# A minibinder against a Bacillales STAS domain protein

An asparagine on one helix of the target, a STAS domain-containing protein from Bacillales, met the starting binder in two ways: it lay against a phenylalanine and hydrogen-bonded to that residue's backbone. The rest of the site was largely helical and faced mainly helix 3 of the 67-residue minibinder. All structures and binding effects described here were computed, and none was measured.

Target sequence: MGSFNFNVNSEEKIFDVKVEGSFSEGDAVSFINQYNKHTASFNPTEYIIDLDCTDLKVSDNDVLPMLEQCYKMYKESGFSKVIFKIKQNTILKMQLGRIARSTGLSNYEIIEV

Starting binder sequence: MDFERIARRARRKGDRPLRRPLRGVIAARRRARSAQARRMLAITINVLRYFIRKAMERRRRRRRRRR

Folding the sequences together gives this model.
Amino acid sequence: MGSFNFNVNSEEKIFDVKVEGSFSEGDAVSFINQYNKHTASFNPTEYIIDLDCTDLKVSDNDVLPMLEQCYKMYKESGFSKVIFKIKQNTILKMQLGRIARSTGLSNYEIIEV
Amino acid sequence: MDFERIARRARRKGDRPLRRPLRGVIAARRRARSAQARRMLAITINVLRYFIRKAMERRRRRRRRRR
């Protein structure tokens, strides 16, 4: 089961997002519902989104299509920068970069921690 | 919009029930006057299209398994 946590840091203009566990399709839908609620309260074009994915278990091939939908969502929101924090994994980093290119998300950074 | 209800409906009934709502949201985005409203509606459009595609893929897999 996946879980997520949101924090709007208006002083630093950072939308902090933590995602953990194994996301099902239902978890991803719940994430998008709550993402929309939070992003309605500020102007994303003034903010950076910082996605902490270091505790995310990416073992299910079905997750990749939903991840693509999340990328489209970040692009549509218009954040000034999209940061993905992951555990060190060169293959995953390459896959995430590929998805960014396929969805047209250009203002991103993938940080291995 | 309640994406969890949409996902459940698409899983039970396939893609057809989502097509008219999709057209409605597209029209609403065209009429939206704030950038924020347009962004949220665009996200909704993308999610609806995703579930339509997933429902069509599930139908194709079920047909293949029956053969």
């Amino acid at each position: 089961m996946g879980s997520f946590n949101f924090n709007v840091n208006s002083e630093e203009k950072i939308f902090d997002v933590k995602v953990e566990g194994s996301f099902s399709e239902g978890d991803a839908v719940s994430f998008i519902n709550q993402y929309n609620k939070h992003t309605a309260s500020f102007n994303p074009t003034e903010y950076i989104i910082d996605l902490d994915c270091t505790d995310l278990k990416v073992s299910d091939n079905d997750v990749l299509p939903m991840l693509e939908q999340c990328y489209k969502m970040y692009k549509e929101s218009g954040f000034s920068k999209v940061i993905f924090k992951i555990k060190q994994n060169t293959i995953l980093k390459m896959q995430l970069g590929r998805i960014a290119r396929s969805t047209g998300l250009s203002n991103y950074e993938i940080i291995e921690v | 919009m309640d994406f969890e209800r949409i996902a459940r409906r698409a899983r039970r009934k396939g893609d057809r029930p989502l097509r008219r709502p999709l057209r409605g949201v597209i029209a609403a985005r065209r009429r939206a006057r704030s950038a924020q409203a347009r962004r949220m509606l665009a996200i909704t459009i993308n999610v609806l299209r995703y579930f339509i595609r997933k429902a069509m893929e599930r139908r194709r897999r079920r047909r293949r398994r029956r053969r």

## Trial 1: M40N and V47N

The predicted effect of M40N with V47N on binding was strongly detrimental. In the starting binder, Met40 and Val47 of helix 3 rested on target Ala40 and Ile32, respectively. The variant could not be placed reliably. A polar amide probably suited the greasy Ile32 poorly, although the two substitutions were not separated.

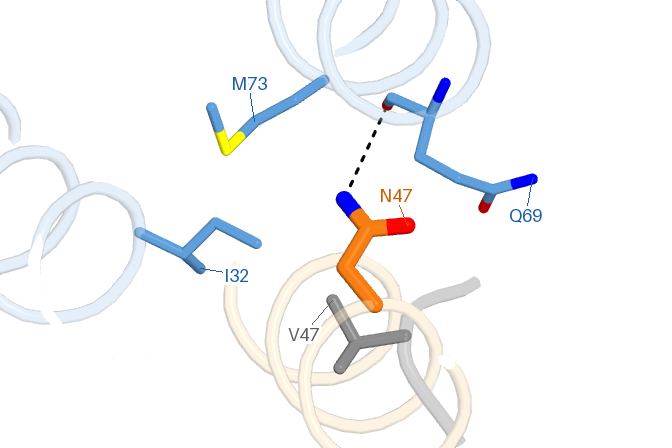
V47N near target Ile32, Gln69 and Met73, with the old side chain gray, the new one orange and target residues blue. Only one of the repeated predictions is pictured each time, with dashes for its possible hydrogen bonds; only those that persist from model to model count as bonds in the text.

## Trial 2: R39D and A42Y

The R39D/A42Y variant, also built from the starting design, was predicted to be a much weaker binder. Binder Arg39 had lain against target Glu76 and Ser77, and binder Ala42 against Glu76. No dependable binding geometry emerged afterward. Charge repulsion between aspartate and Glu76, or crowding by tyrosine, could have been responsible.

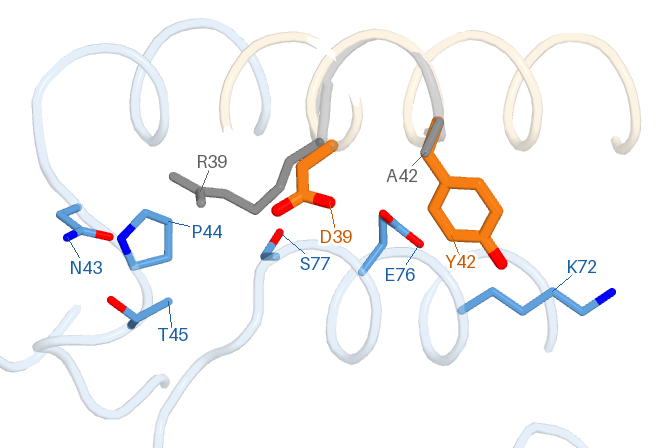
R39D and A42Y laid onto the earlier pose, near target Asn43, Lys72, Glu76 and Ser77.

## Trial 3: E4T and R12T

With E4T and R12T, computed affinity improved, and the variant became the running best. On binder helix 1, Glu4 had touched target Val29 and Ser30, whereas Thr4 hydrogen-bonded to target Asn33. Binder position 12 had no lasting contact before or after, and Met40 lost its contact with target Ala40. Threonine's new bond was a plausible source of the gain, but R12T may have contributed.

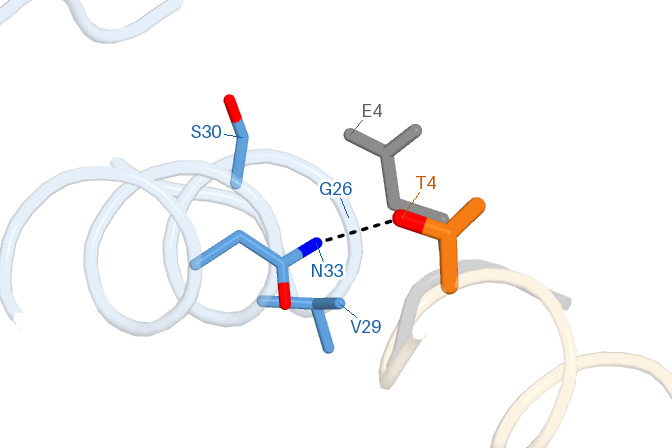
E4T beside target Gly26, Val29, Ser30 and Asn33.

## Trial 4: V47L

The modelled effect of V47L was favorable, and it was carried forward with both threonines. Leucine sat on target Ile32 as valine had, perhaps fitting that hydrophobic surface better with its longer reach. Binder Asp2 gained a hydrogen bond to target Asn33, while binder Met40 and Phe51 picked up target Ala40 and Met66, respectively. Binder Phe3 stopped packing against Ile32 and Asn33 but kept its backbone bond.

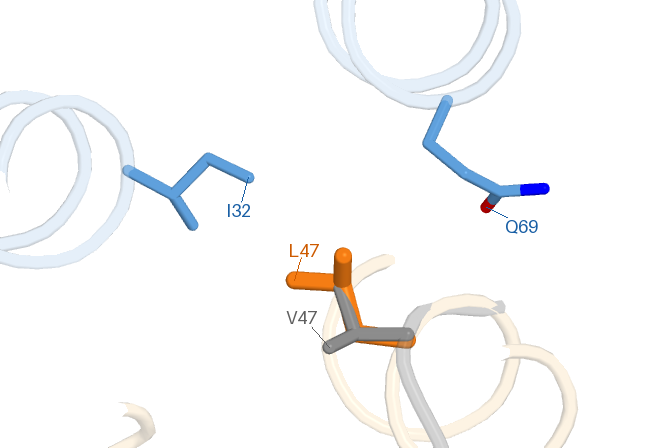
V47L beside target Ile32 and Gln69.

## Trial 5: M1Q and F3T

The M1Q/F3T variant was predicted to bind more weakly than the running best. At the binder's N-terminus, Met1 had grazed target Asn33 and the Phe3 backbone had hydrogen-bonded to it. Neither replacement held a contact, and the binder sat differently, suggesting that this end helped orient it.

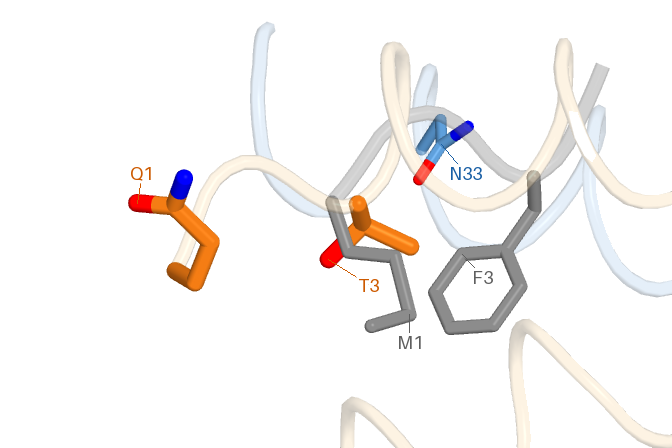
F3T and M1Q near target Asn33, with the old binder laid onto the new pose.

## Trial 6: Y50H

For Y50H, computed affinity declined from the running best. Tyr50, on binder helix 3, had lain across target Pro65, Met66 and Gln69 and hydrogen-bonded to target Glu25. Histidine kept the packing but lost the bond, probably because it lacked the reach of tyrosine's hydroxyl. Binder Asp2 also released target Asn33. New packing by binder Phe3 on target Ile32 and Asn33, and by binder Lys54 on Glu25, did not compensate.

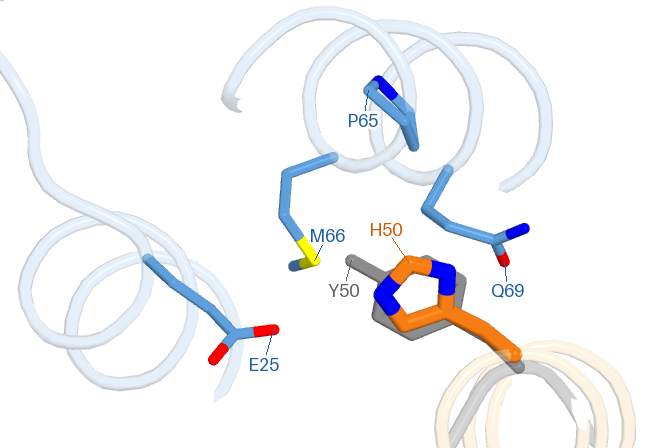
Y50H among target Glu25, Pro65, Met66 and Gln69.

## Trial 7: R39A

The predicted effect of R39A was severely detrimental. In the running best, Arg39 hydrogen-bonded to target Asn43 and the Ser77 backbone while lying against Glu76 and Ser77. With alanine, the binder's placement became uncertain. A methyl group could neither span these residues nor donate hydrogen bonds, so arginine appeared to be an anchor.

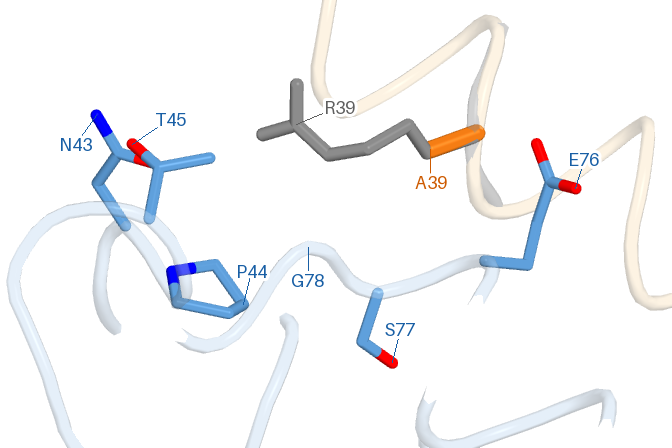
R39A laid onto the earlier pose, near target Asn43, Glu76 and Ser77.

## Trial 8: T4E and M40Q

Built from the running best, the T4E/M40Q variant was modelled as the weaker binder. Restoring binder Glu4 traded the bond to target Asn33 for packing on Val29 and Ser30 and a bond to Ser30. Binder Gln40 bonded to target Thr39, replacing methionine's contact with Ala40. Binder Asp2 also lost Asn33, and Phe51 lost target Met66. The looser hold on Asn33 was a likely cost, though neither substitution was tested alone.

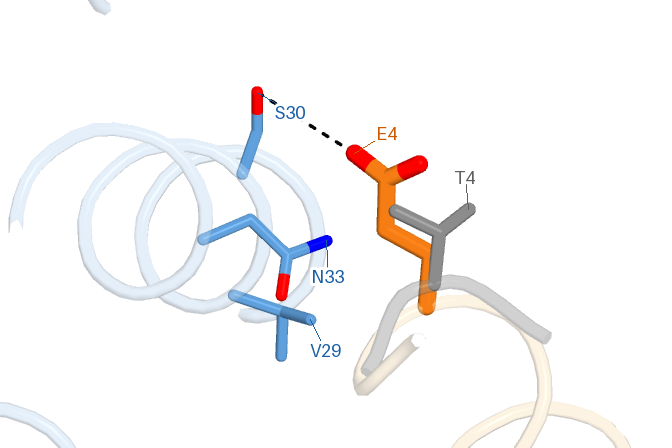
T4E beside target Val29, Ser30 and Asn33.

## Trial 9: F3Q

With F3Q, predicted affinity fell below that of the running best. The backbone bond from binder position 3 to target Asn33 disappeared, and the binder adopted another orientation. Since glutamine offered the same backbone groups, the phenyl ring may have mattered indirectly, by positioning the start of helix 1.

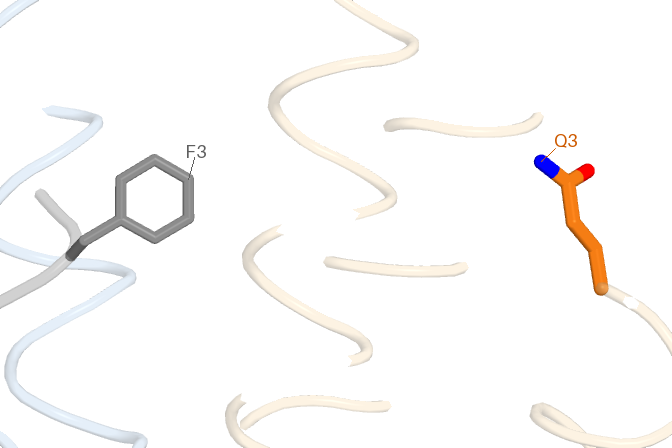
F3Q, with the old binder laid onto the new pose and no target residue close enough to draw.

## Trial 10: F3I

The computed effect of F3I on binding was strongly unfavorable. Where binder Phe3 had bonded to target Asn33, the isoleucine variant had no trustworthy placement at all. Hydrophobicity alone therefore seemed insufficient, and a β-branched side chain may have been a poor stand-in for a flat ring.

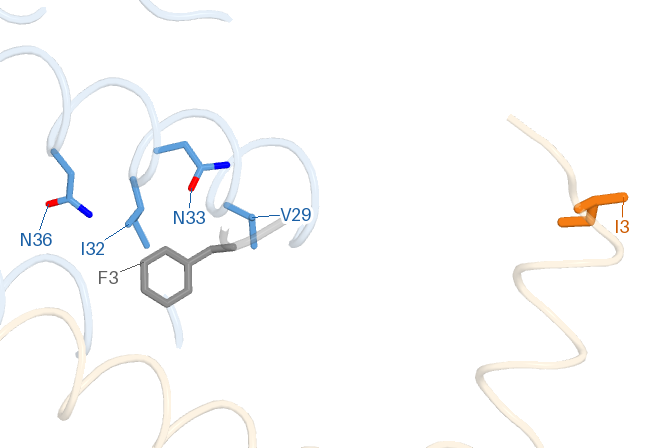
F3I laid onto the earlier pose, near target Val29, Ile32, Asn33 and Asn36.

## Trial 11: D2T

The D2T variant was predicted to be far weaker than the running best. Asp2, in the binder's N-terminal loop, had hydrogen-bonded to target Asn33, but threonine found no stable partner. The binder shifted, and its Phe3 and Tyr50 lost their bonds to target Asn33 and Glu25, while Met40 left target Ala40. Binder Phe3 and Phe51 gained packing on Asn33 and Glu25, respectively. The carboxylate was probably the better acceptor for asparagine's amide.

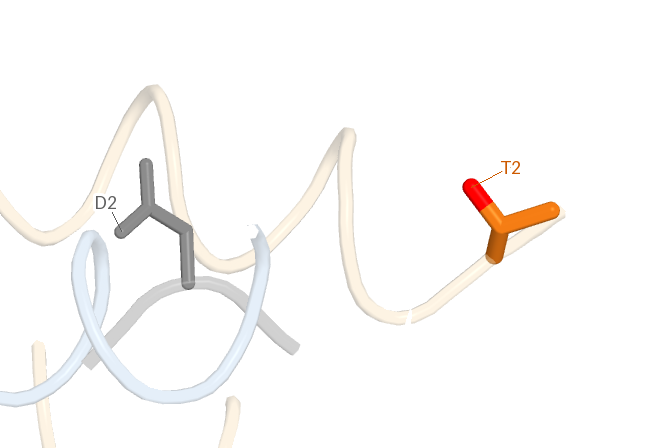
D2T, with the old binder laid onto the new pose and no target residue within drawing range.

## Trial 12: T4L and R39S

For T4L with R39S, computed affinity dropped steeply, and no reliable complex was obtained. Leucine had no hydroxyl to reproduce the bond from binder Thr4 to target Asn33. Serine was presumably too short to bridge target Asn43 and Ser77 as Arg39 had. The result echoed R39A, although the share due to T4L remained unknown.

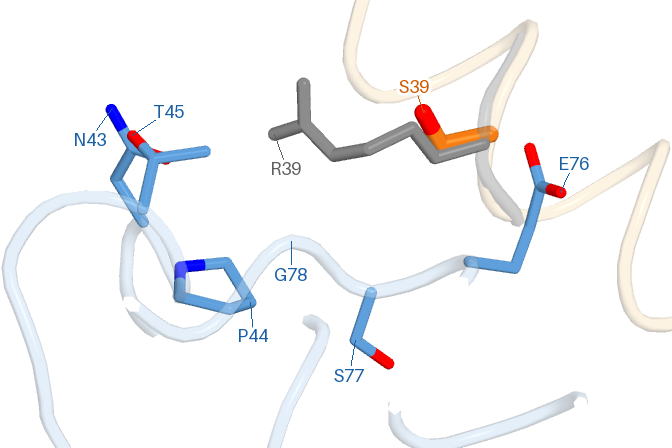
R39S laid onto the earlier pose, near target Asn43, Glu76 and Ser77.

## Trial 13: F3G

The modelled effect of F3G was detrimental. Glycine did not maintain the backbone bond from binder Phe3 to target Asn33, and the binder docked differently. As with the other replacements here, the result suggested that the aromatic side chain helped hold the backbone in place.

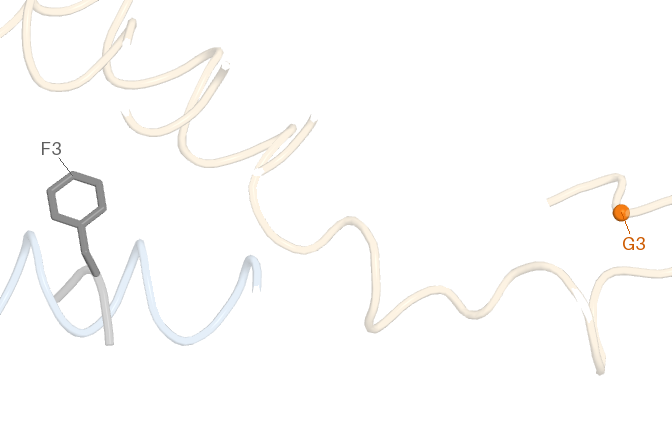
F3G, with the old binder laid onto the new pose and no target residue near enough to show.

## Trial 14: Q36H

The Q36H variant was predicted to be the stronger binder and became the running best. Gln36, on binder helix 3, had hydrogen-bonded to the backbone of target Thr39 and Phe42. Histidine preserved those bonds and also leaned against target Ala40. Its ring probably helped by adding a packing surface while still satisfying the polar backbone.

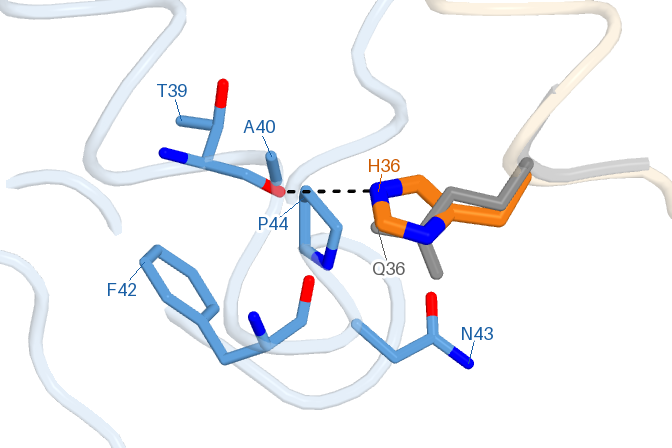
Q36H beside target Thr39, Ala40, Phe42, Asn43 and Pro44.

## Trial 15: A7M

With A7M, expected affinity fell far below the new running best. Ala7, on binder helix 1, had made no persistent contact, whereas methionine reached target Glu25 and Gly26. The binder moved, and its Asp2, Phe3 and Thr4 all lost their hydrogen bonds to target Asn33. Phe3 gained packing on target Val29 and Asn33, and binder His36 bonded to target Glu76. The added bulk seemed to have levered helix 1 out of a more valuable arrangement.

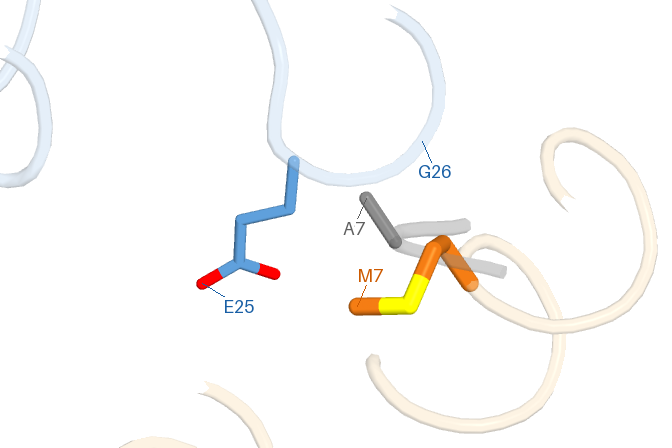
A7M near target Glu25 and Gly26, with the old binder laid onto the new pose.

## Trial 16: M40Q and M56E

The predicted effect of M40Q with M56E was roughly neutral, and neither was kept. Binder Met40 had rested on target Asn36 and Ala40, while glutamine instead touched and hydrogen-bonded to target Thr39, apparently a fair exchange. Binder position 56 held no contact in either form. In hindsight, this pointed toward T4E as the liability in trial 8, although the surrounding sequence differed.

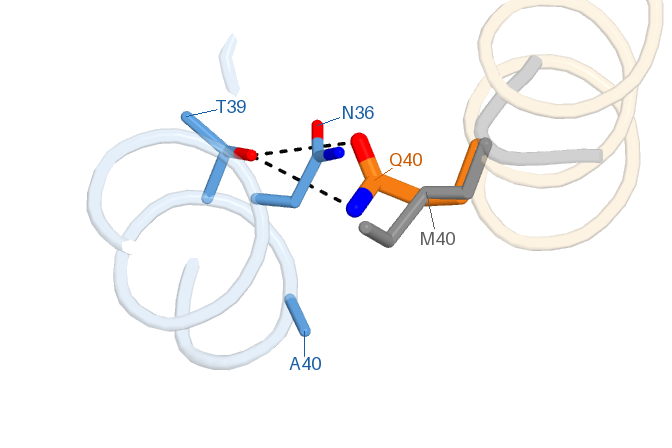
M40Q beside target Asn36, Thr39 and Ala40.

## Trial 17: R59A and R66G

The R59A/R66G variant was modelled as neither clearly stronger nor weaker, so the running best stood. Binder positions 59, late in helix 3, and 66, in the tail, had no regular target partner before or after, which probably explained the tolerance. Binder Tyr50 lost its bond to target Glu25 without evident cost, so that bond alone may not have explained the Y50H result.

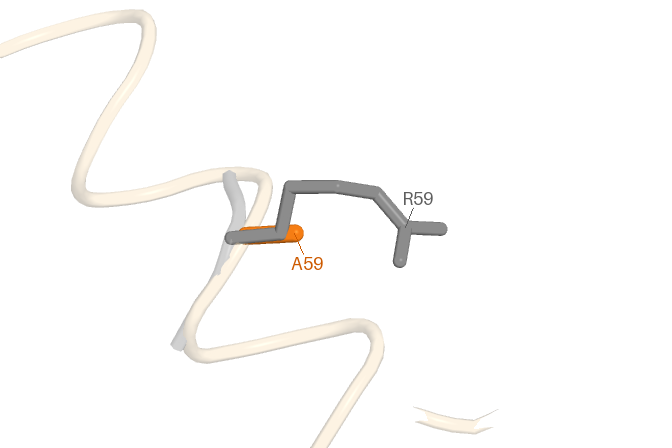
R59A, with no target residue close enough to draw.

## The final design

The best design overall came from trial 14 and carried E4T, R12T, Q36H and V47L. It was predicted to bind far better than the starting design, with a confidently modelled interface.

Final binder sequence: MDFTRIARRARTKGDRPLRRPLRGVIAARRRARSAHARRMLAITINLLRYFIRKAMERRRRRRRRRR

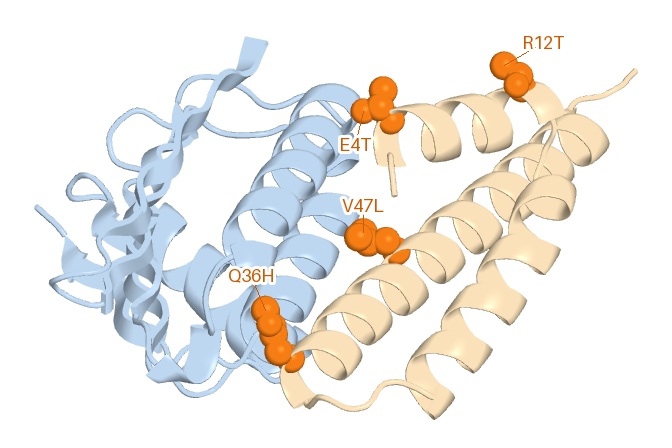
The final complex, with the target pale blue, the binder pale orange and the side chains that differ from the start as orange spheres.

## What this target wanted from a binder

The predictions favored a hydrogen-bond cluster around target Asn33, supplied by binder Asp2, the Phe3 backbone and Thr4. Phenylalanine outperformed every replacement tried at position 3, and small alanine was preferred to methionine at 7. Binder Arg11 formed a salt bridge with target Glu25 but was never varied.

On binder helix 3, they favored histidine at 36 against target Thr39, Ala40 and Phe42, and a long, hydrogen-donating arginine at 39 between target Asn43 and Ser77. Leucine suited position 47 against target Ile32, and tyrosine suited 50 over target Pro65, Met66 and Gln69. Binder Ala42, Ile43 and Phe51 supplied further packing, though none was tested alone. Glutamine at 40 and the substitutions at 56, 59 and 66 appeared tolerable.

The changes to avoid, by these predictions, were shortening binder Arg39, replacing Asp2 or Phe3, and adding bulk at position 7. New contacts elsewhere did not rescue any variant that lost hydrogen bonds to target Asn33.